Q: The target is a PIN domain-containing protein from Lentisphaerota, possibly just one domain of it: MKLLVGTDILIDVALDRMPFSNDASLLLDKLEMRQADGFIAWHSLSNLYYICSSSVHDRKLKGYIKELLLFLSVSETTTKDAIHALDLNVGDFEDAMQISAAISCKADYMVTRNIRDFKHSPVPAYLPGEMIGIIDRNL

The starting binder is a nanobody, numbered sequentially along its chain: QVQLVESGGGLVQPGGSLRLSCAASRSTLFSPTMGWYRQAPGKERESVASHRYLHDPEYADSVKGRFTISRDNAKNTVYLQMNSLKPEDTAVYYCTTYMHYSKEYSWGQGTQVTVSS

This is the structural model for those sequences.
């Protein structure tokens, strides 16, 4: 089972954004245990860094990214995937880029708090708590 | 379930140092609060130190400046460095994880620390 992890999930953990960081942190531990195959979009790393860099020191933030990359794979995307994102009928282009990355890695699901922004995604999107339940049923 | 195994306890003179170790049986990096509790004879368990990933450690007032919690993620191991030990630090020390989602603690078996002249 392949999941594309939304940028917001990674930020919730890095900034300990309660109550959301509880489910987000548990999800990352399950992916680290290989209970599902986790993927991220390339641009999500840039957004994670710049959003969190005012609150988390450079060394800690890079350490977090390094820990994530021990078990999360970056979805392989090229020019055609960026063009595909432009063709998606999705209001937020950053979200369109995440959807295109999910398609490229053949993700079964996306996980995000912003379900409304992914309402029309061809890859189904779930909240972290819902995704934990799906993972647990497939064990 | 996560299994926790403490080591490093023993007998030490006042002013001495010990380093406790706690090995976890599986990765628990992101979700739990890792910590140390202690229980002296006839007393309630008390929190000594705790750490949530990416955040500053928290310490009991009685040990601030003397004890340091740290973690080696590659080994799934949490440490408690105890310096300037006092007789009142004598207790069984327990490694813990607290899972915020389920509101459940997991506990190790405990390791005895005795500070006596």
């Amino acid at each position: 089972m392949k999941l594309l992890v939304g940028t917001d999930i990674l930020i919730d953990v890095a900034l300990d954004r309660m109550p959301f960081s509880n489910d987000a942190s548990l999800l990352l531990d399950k992916l680290e245990m290989r209970q599902a195959d986790g993927f991220i979009a390339w641009h999500s790393l840039s957004n994670l860094y710049y959003i969190c860099s005012s609150s988390v020191h450079d060394r800690k933030l890079k350490g977090y990214i390094k820990e994530l990359l021990l078990f999360l794979s970056v979805s392989e995307t090229t020019t055609k995937d960026a063009i595909h994102a432009l063709d998606l009928n999705v209001g937020d282009f950053e979200d369109a880029m995440q959807i295109s990355a999910a398609i490229s890695c053949k993700a079964d699901y996306m996980v995000t708090r912003n379900i409304r922004d992914f309402k029309h995604s061809p890859v189904p999107a779930y909240l972290p708590g819902e995704m934990i339940g799906i993972i647990d049923r497939n064990l | 379930q996560v299994q926790l195994v403490e080591s490093g306890g023993g007998l030490v003179q006042p002013g001495g140092s010990l380093r406790l170790s706690c090995a976890a049986s599986r990765s628990t990096l992101f979700s739990p609060t890792m910590g140390w509790y202690r229980q002296a004879p006839g007393k309630e368990r008390e929190s000594v130190a705790s750490h949530r990933y990416l955040h500053d450690p928290e310490y009991a007032d009685s040990v601030k400046g003397r004890f340091t919690i740290s973690r080696d993620n590659a080994k799934n191991t949490v440490y408690l460095q105890m310096n300037s030990l006092k007789p009142e630090d004598t207790a069984v020390y327990y490694c813990t994880t607290y899972m915020h989602y389920s509101k459940e603690y997991s506990w190790g078996q405990g390791t005895q620390v005795t500070v006596s002249s």

What is the site like?

A: It is mostly helical. The target offers acids such as Asp16, Asp23, Asp29, Glu32 and Glu67 among nonpolar and aromatic residues such as Leu26, Leu28, Tyr64 and Phe71. All structures and binding effects here are computed, not measured.

Q: Each step edits the working design, the best binder so far. What does Y53N/Y101T do?

A: Predicted binding is reduced. Tyr53 in CDR2 rests on target Tyr64, and Tyr101 in CDR3 on target Asp23 and Leu26. The variant cannot be placed reliably; losing both rings may cost too much contact surface.

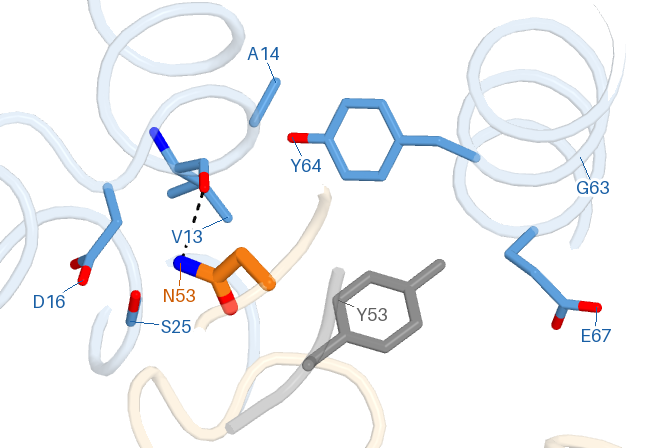
Y53N near target Tyr64 and Glu67, with the old side chain gray, the new one orange and target residues blue. The close-ups each come from a single predicted structure, whose polar contacts are dashed; some don't hold up in repeat predictions, and the text doesn't count them.

Q: And H55Y/Y101N?

A: This pair improves predicted binding and is kept. His55 in CDR2 lies against target Asp16, whereas Tyr55 adds hydrogen bonds to that acid and the target's Val13 backbone. Asn101 retains the contact with target Leu26, reaches Asn22 and hydrogen-bonds to Asp23. Either edit could be responsible.

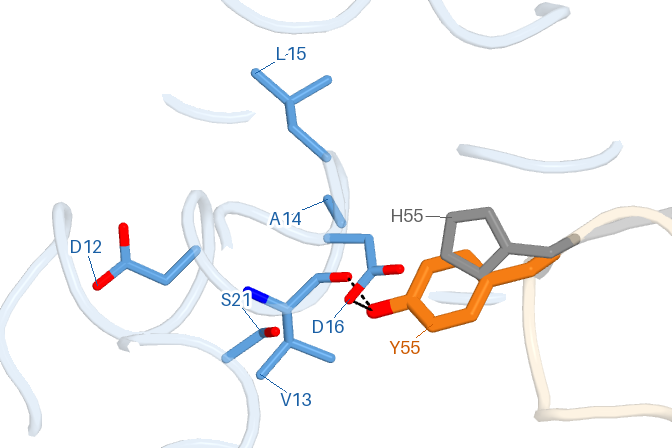
H55Y beside target Val13, Ala14 and Asp16.

Q: What about T28Y, in CDR1?

A: Predicted binding is improved, so Tyr28 joins the working design. Threonine only grazes target Asp29, while the ring spreads across target Leu26, Asp29 and Met33. That coverage seems to outweigh the contacts that nearby binder Phe30 loses.

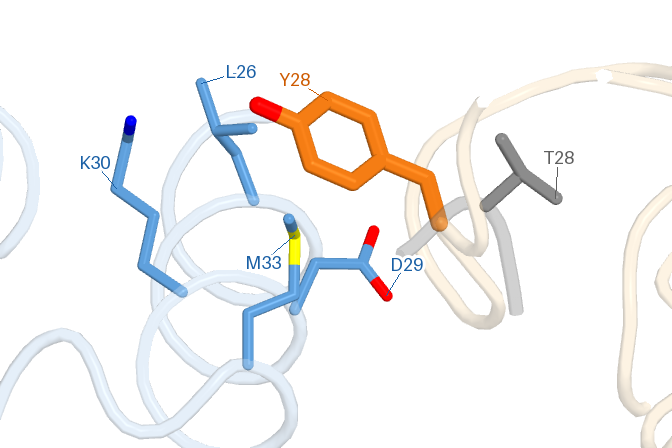
T28Y with target Leu26, Asp29 and Met33.

Q: Y28I, at the same position?

A: It reduces predicted binding. Isoleucine gives up target Leu26 and Met33 and scarcely meets Asp29. Neighboring contacts shift both ways, but a broad ring appears to suit this surface better than a short, branched side chain.

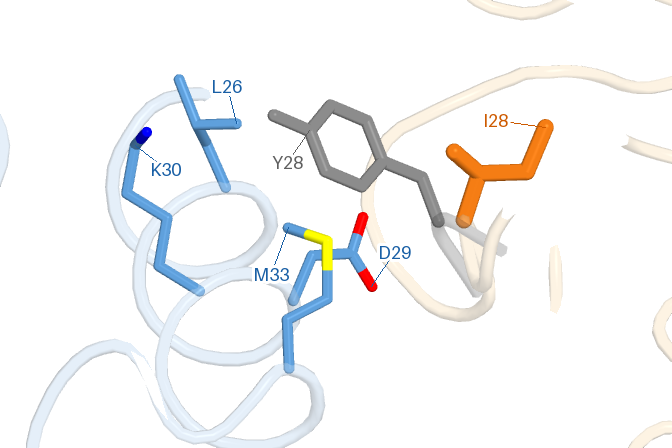
Y28I facing target Leu26, Asp29 and Met33.

Q: How does F30W/L54Q fare?

A: Predicted binding is greatly reduced, with no dependable placement. Phe30 in CDR1 nestles among target Ser25, Leu28, Asp29, Tyr64 and Phe71. Leu54 in CDR2 leans on target Tyr64, its backbone hydrogen-bonded to Lys60. Tryptophan may be too bulky, or glutamine too polar.

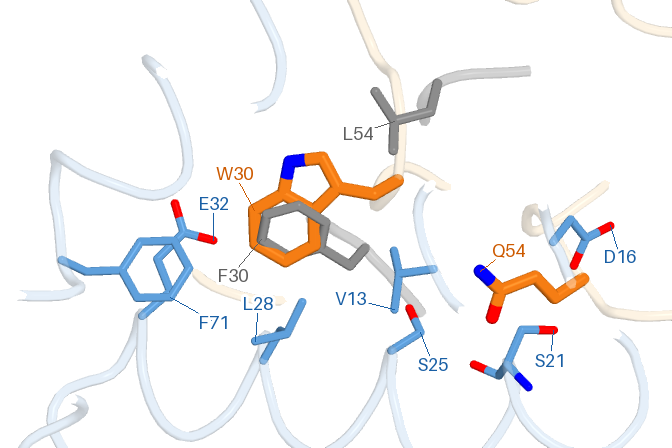
F30W/L54Q with target Val13, Ser25, Leu28 and Phe71.

Q: And F30H alone?

A: This single edit sharply reduces predicted binding and leaves the complex uncertain. Histidine is smaller and more polar than phenylalanine, probably a poor match for the pocket lined by target Leu28, Tyr64 and Phe71.

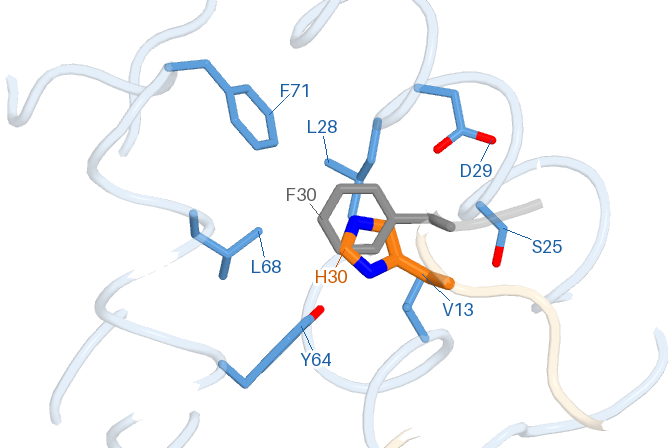
F30H among target Leu28, Tyr64 and Phe71.

Q: What happens with Y28R/L54V?

A: Predicted binding is strongly reduced, and no trustworthy arrangement emerges. The edits remove the ring covering target Leu26, Asp29 and Met33 and shorten the side chain against target Tyr64. Their effects cannot be separated.

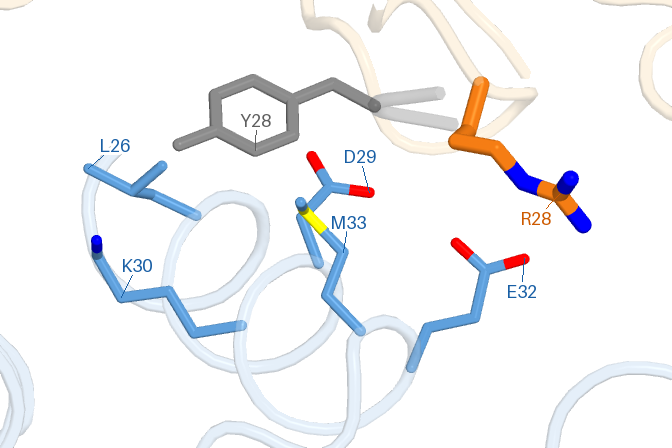
Y28R laid onto the earlier design's pose, near target Leu26, Asp29 and Met33.

Q: And with S31V/L54M?

A: Again predicted binding is greatly reduced, without a reliable fit. Ser31 in CDR1 touches target Ser25 and Leu26 and hydrogen-bonds to Asp29 through both backbone and side chain. Valine lacks that hydroxyl, though methionine may also sit less well than leucine on target Tyr64.

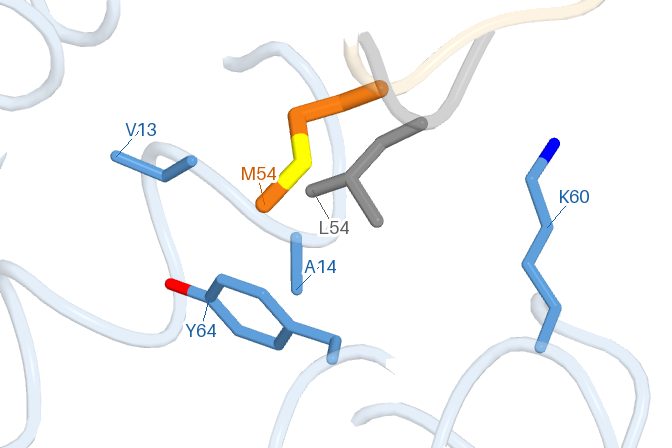
L54M laid onto the earlier design's pose, near target Lys60 and Tyr64.

Q: What does Y53V/L54Y give?

A: A large reduction in predicted binding, with the binder's position unresolved. Tyr53 only brushes target Gly63, Tyr64 and Glu67 at this stage, so crowding from a ring in place of Leu54 is plausible, but neither edit is isolated.

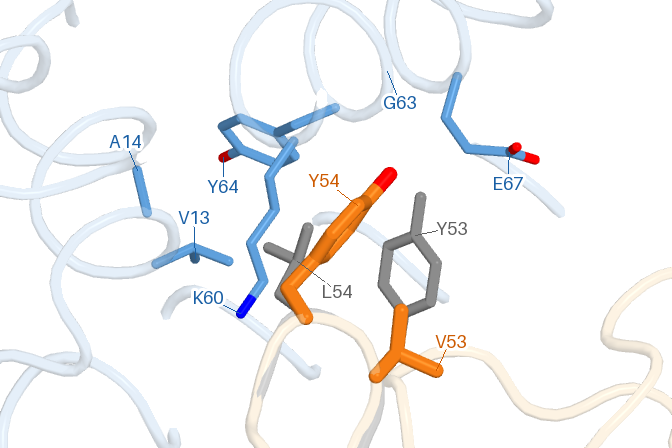
Y53V/L54Y laid onto the earlier design's pose, near target Lys60, Tyr64 and Glu67.

Q: How about L29I/Y53K?

A: Predicted binding is reduced. In CDR1, Ile29 keeps leucine's backbone hydrogen bond to target Asp29 but leans on Glu32 instead of Glu67. Lys53 replaces tyrosine's light contact with a salt bridge to target Glu67, which does not carry the pair.

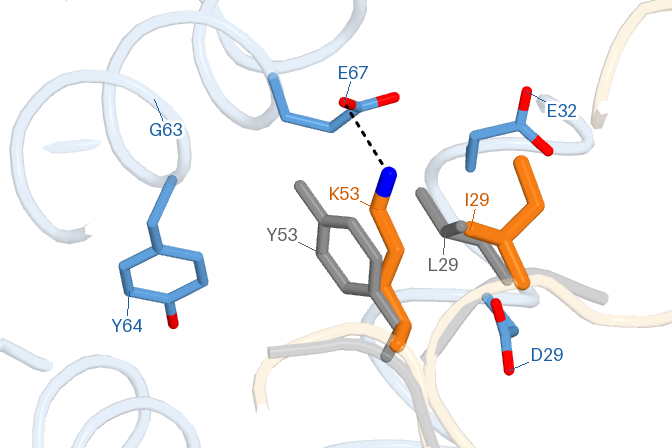
L29I/Y53K with target Asp29, Glu32 and Glu67.

Q: S102T, in CDR3?

A: Predicted binding is essentially unchanged, and Ser102 stays. Neither side chain has lasting contact with the target.

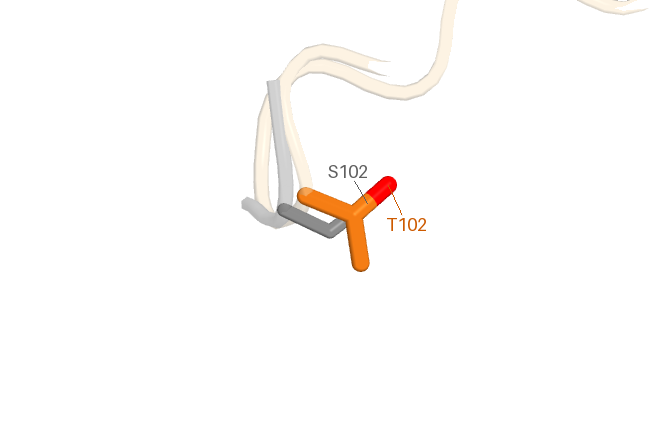
S102T, with no target residue close enough to draw.

Q: What about R26K/P32G, both in CDR1?

A: They improve predicted binding and are carried forward. Neither arginine nor lysine holds a steady target contact, and glycine, like proline, only skims target Asp29. Binder Tyr53 gains target Glu67, while binder Tyr28 and His100 lose target Leu26 and Asn22, respectively. Glycine may let the loop settle differently, but the contacts give no clear explanation.

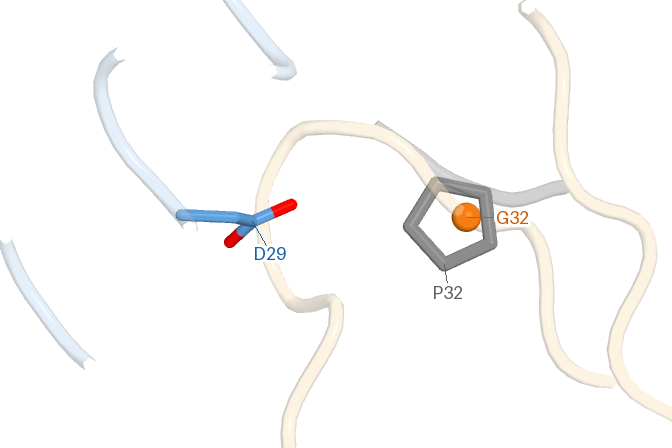
P32G beside target Asp29.

Q: And Y53N/Y55R?

A: Predicted binding is greatly reduced. Asn53 hydrogen-bonds to target Glu67 but abandons Tyr64. Arg55 trades tyrosine's hydrogen bonds for a salt bridge with target Asp16, and binder Asn101 loses its bond to target Asp23. The new polar links apparently cannot replace what is lost.

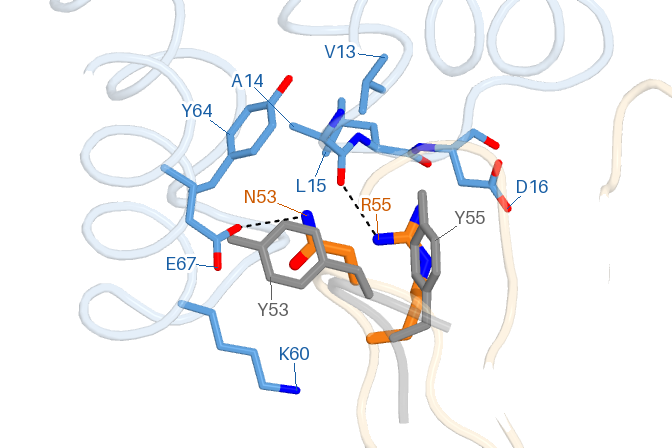
Y53N/Y55R with target Asp16, Tyr64 and Glu67.

Q: What comes of L29K/N101L?

A: The pair strongly reduces predicted binding. Lys29 keeps the backbone bond to target Asp29 and forms salt bridges with Glu32 and Glu67. Leu101, however, cannot hydrogen-bond to target Asp23 and makes only faint contact with it, Asn22 and Leu26. That loss may dominate, though lysine could contribute.

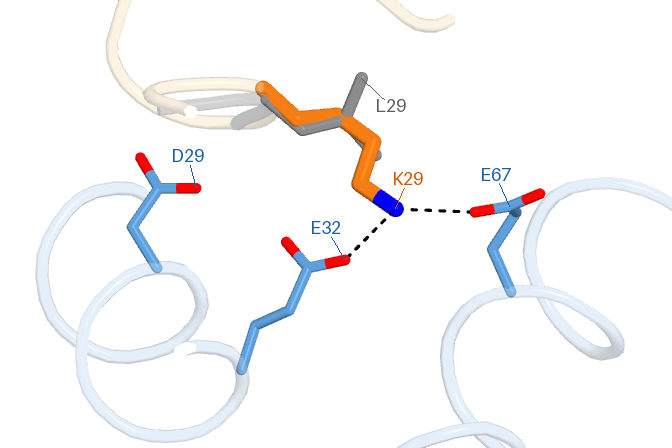
L29K with target Asp29, Glu32 and Glu67.

Q: K103E, in CDR3?

A: It leaves predicted binding about the same and is not kept. The charge reverses, but neither residue steadily engages the target.

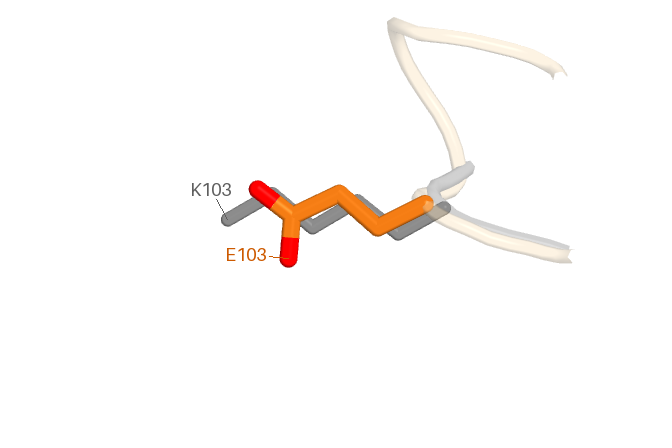
K103E, with no target residue near enough to show.

Q: And Y55H/K103E?

A: Predicted binding is improved, and both edits enter the working design. His55 still lies against target Asp16 without tyrosine's hydrogen bonds, Glu103 stays clear of the target, and binder framework residue Asn73 gains contact with target Glu67. Since K103E alone is neutral, histidine or the combination probably accounts for the gain. This also hints that Asn101 drove the earlier H55Y/Y101N improvement.

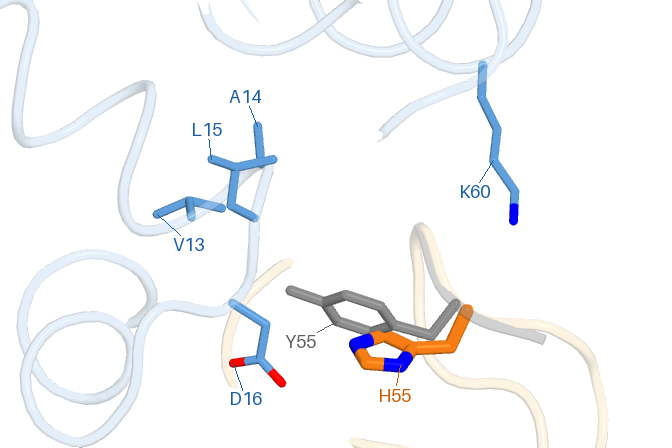
Y55H near target Val13, Ala14 and Asp16.

Q: What does Y28I/R52V do?

A: Predicted binding is greatly reduced, and the complex cannot be modelled with confidence. Tyr28's contact with target Asp29 is at stake, and valine cannot form the salt bridge from Arg52 in CDR2 to target Asp16. Y28I alone was less damaging in an earlier design, suggesting that the bridge matters.

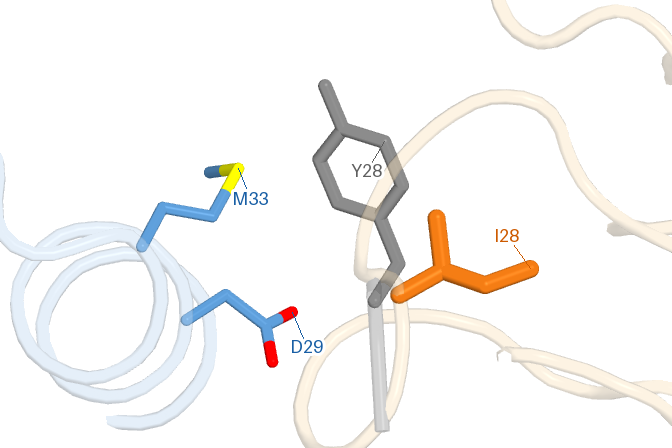
Y28I near target Asp29 and Met33.

Q: Which design is best overall?

A: The one carrying R26K/T28Y/P32G/Y101N/K103E, with His55 restored. Its predicted binding is greatly improved over the start, and its modelled interface is confident.

Its sequence is: QVQLVESGGGLVQPGGSLRLSCAASKSYLFSGTMGWYRQAPGKERESVASHRYLHDPEYADSVKGRFTISRDNAKNTVYLQMNSLKPEDTAVYYCTTYMHNSEEYSWGQGTQVTVSS

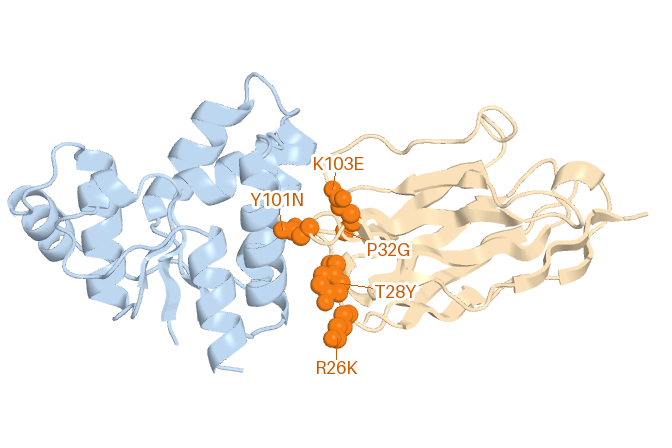
The whole final complex, with the target pale blue, the binder pale orange and side chains that differ from the start as orange spheres.

Q: What does this target want from a binder?

A: The predictions favor a CDR1 anchor, with Phe30 in the pocket formed by target Leu28, Tyr64, Leu68 and Phe71. The backbone of binder residues 29 to 31 and the Ser31 hydroxyl hydrogen-bond to target Asp29, with an aromatic Tyr28 alongside.

In CDR2, they favor Tyr53 and Leu54 against target Tyr64, Arg52 and His55 at target Asp16, and Asp56 paired with target Lys60. Every variant replacing Leu54 fares much worse, though always with another edit. In CDR3, a small polar Asn101 suits target Asp23, while binder positions 102 and 103 tolerate the substitutions tried.

The predictions argue against a polar ring at binder position 30, isoleucine at 28, and giving up existing contacts for new salt bridges. Despite the acidic site, every variant that adds such a bridge has reduced predicted binding.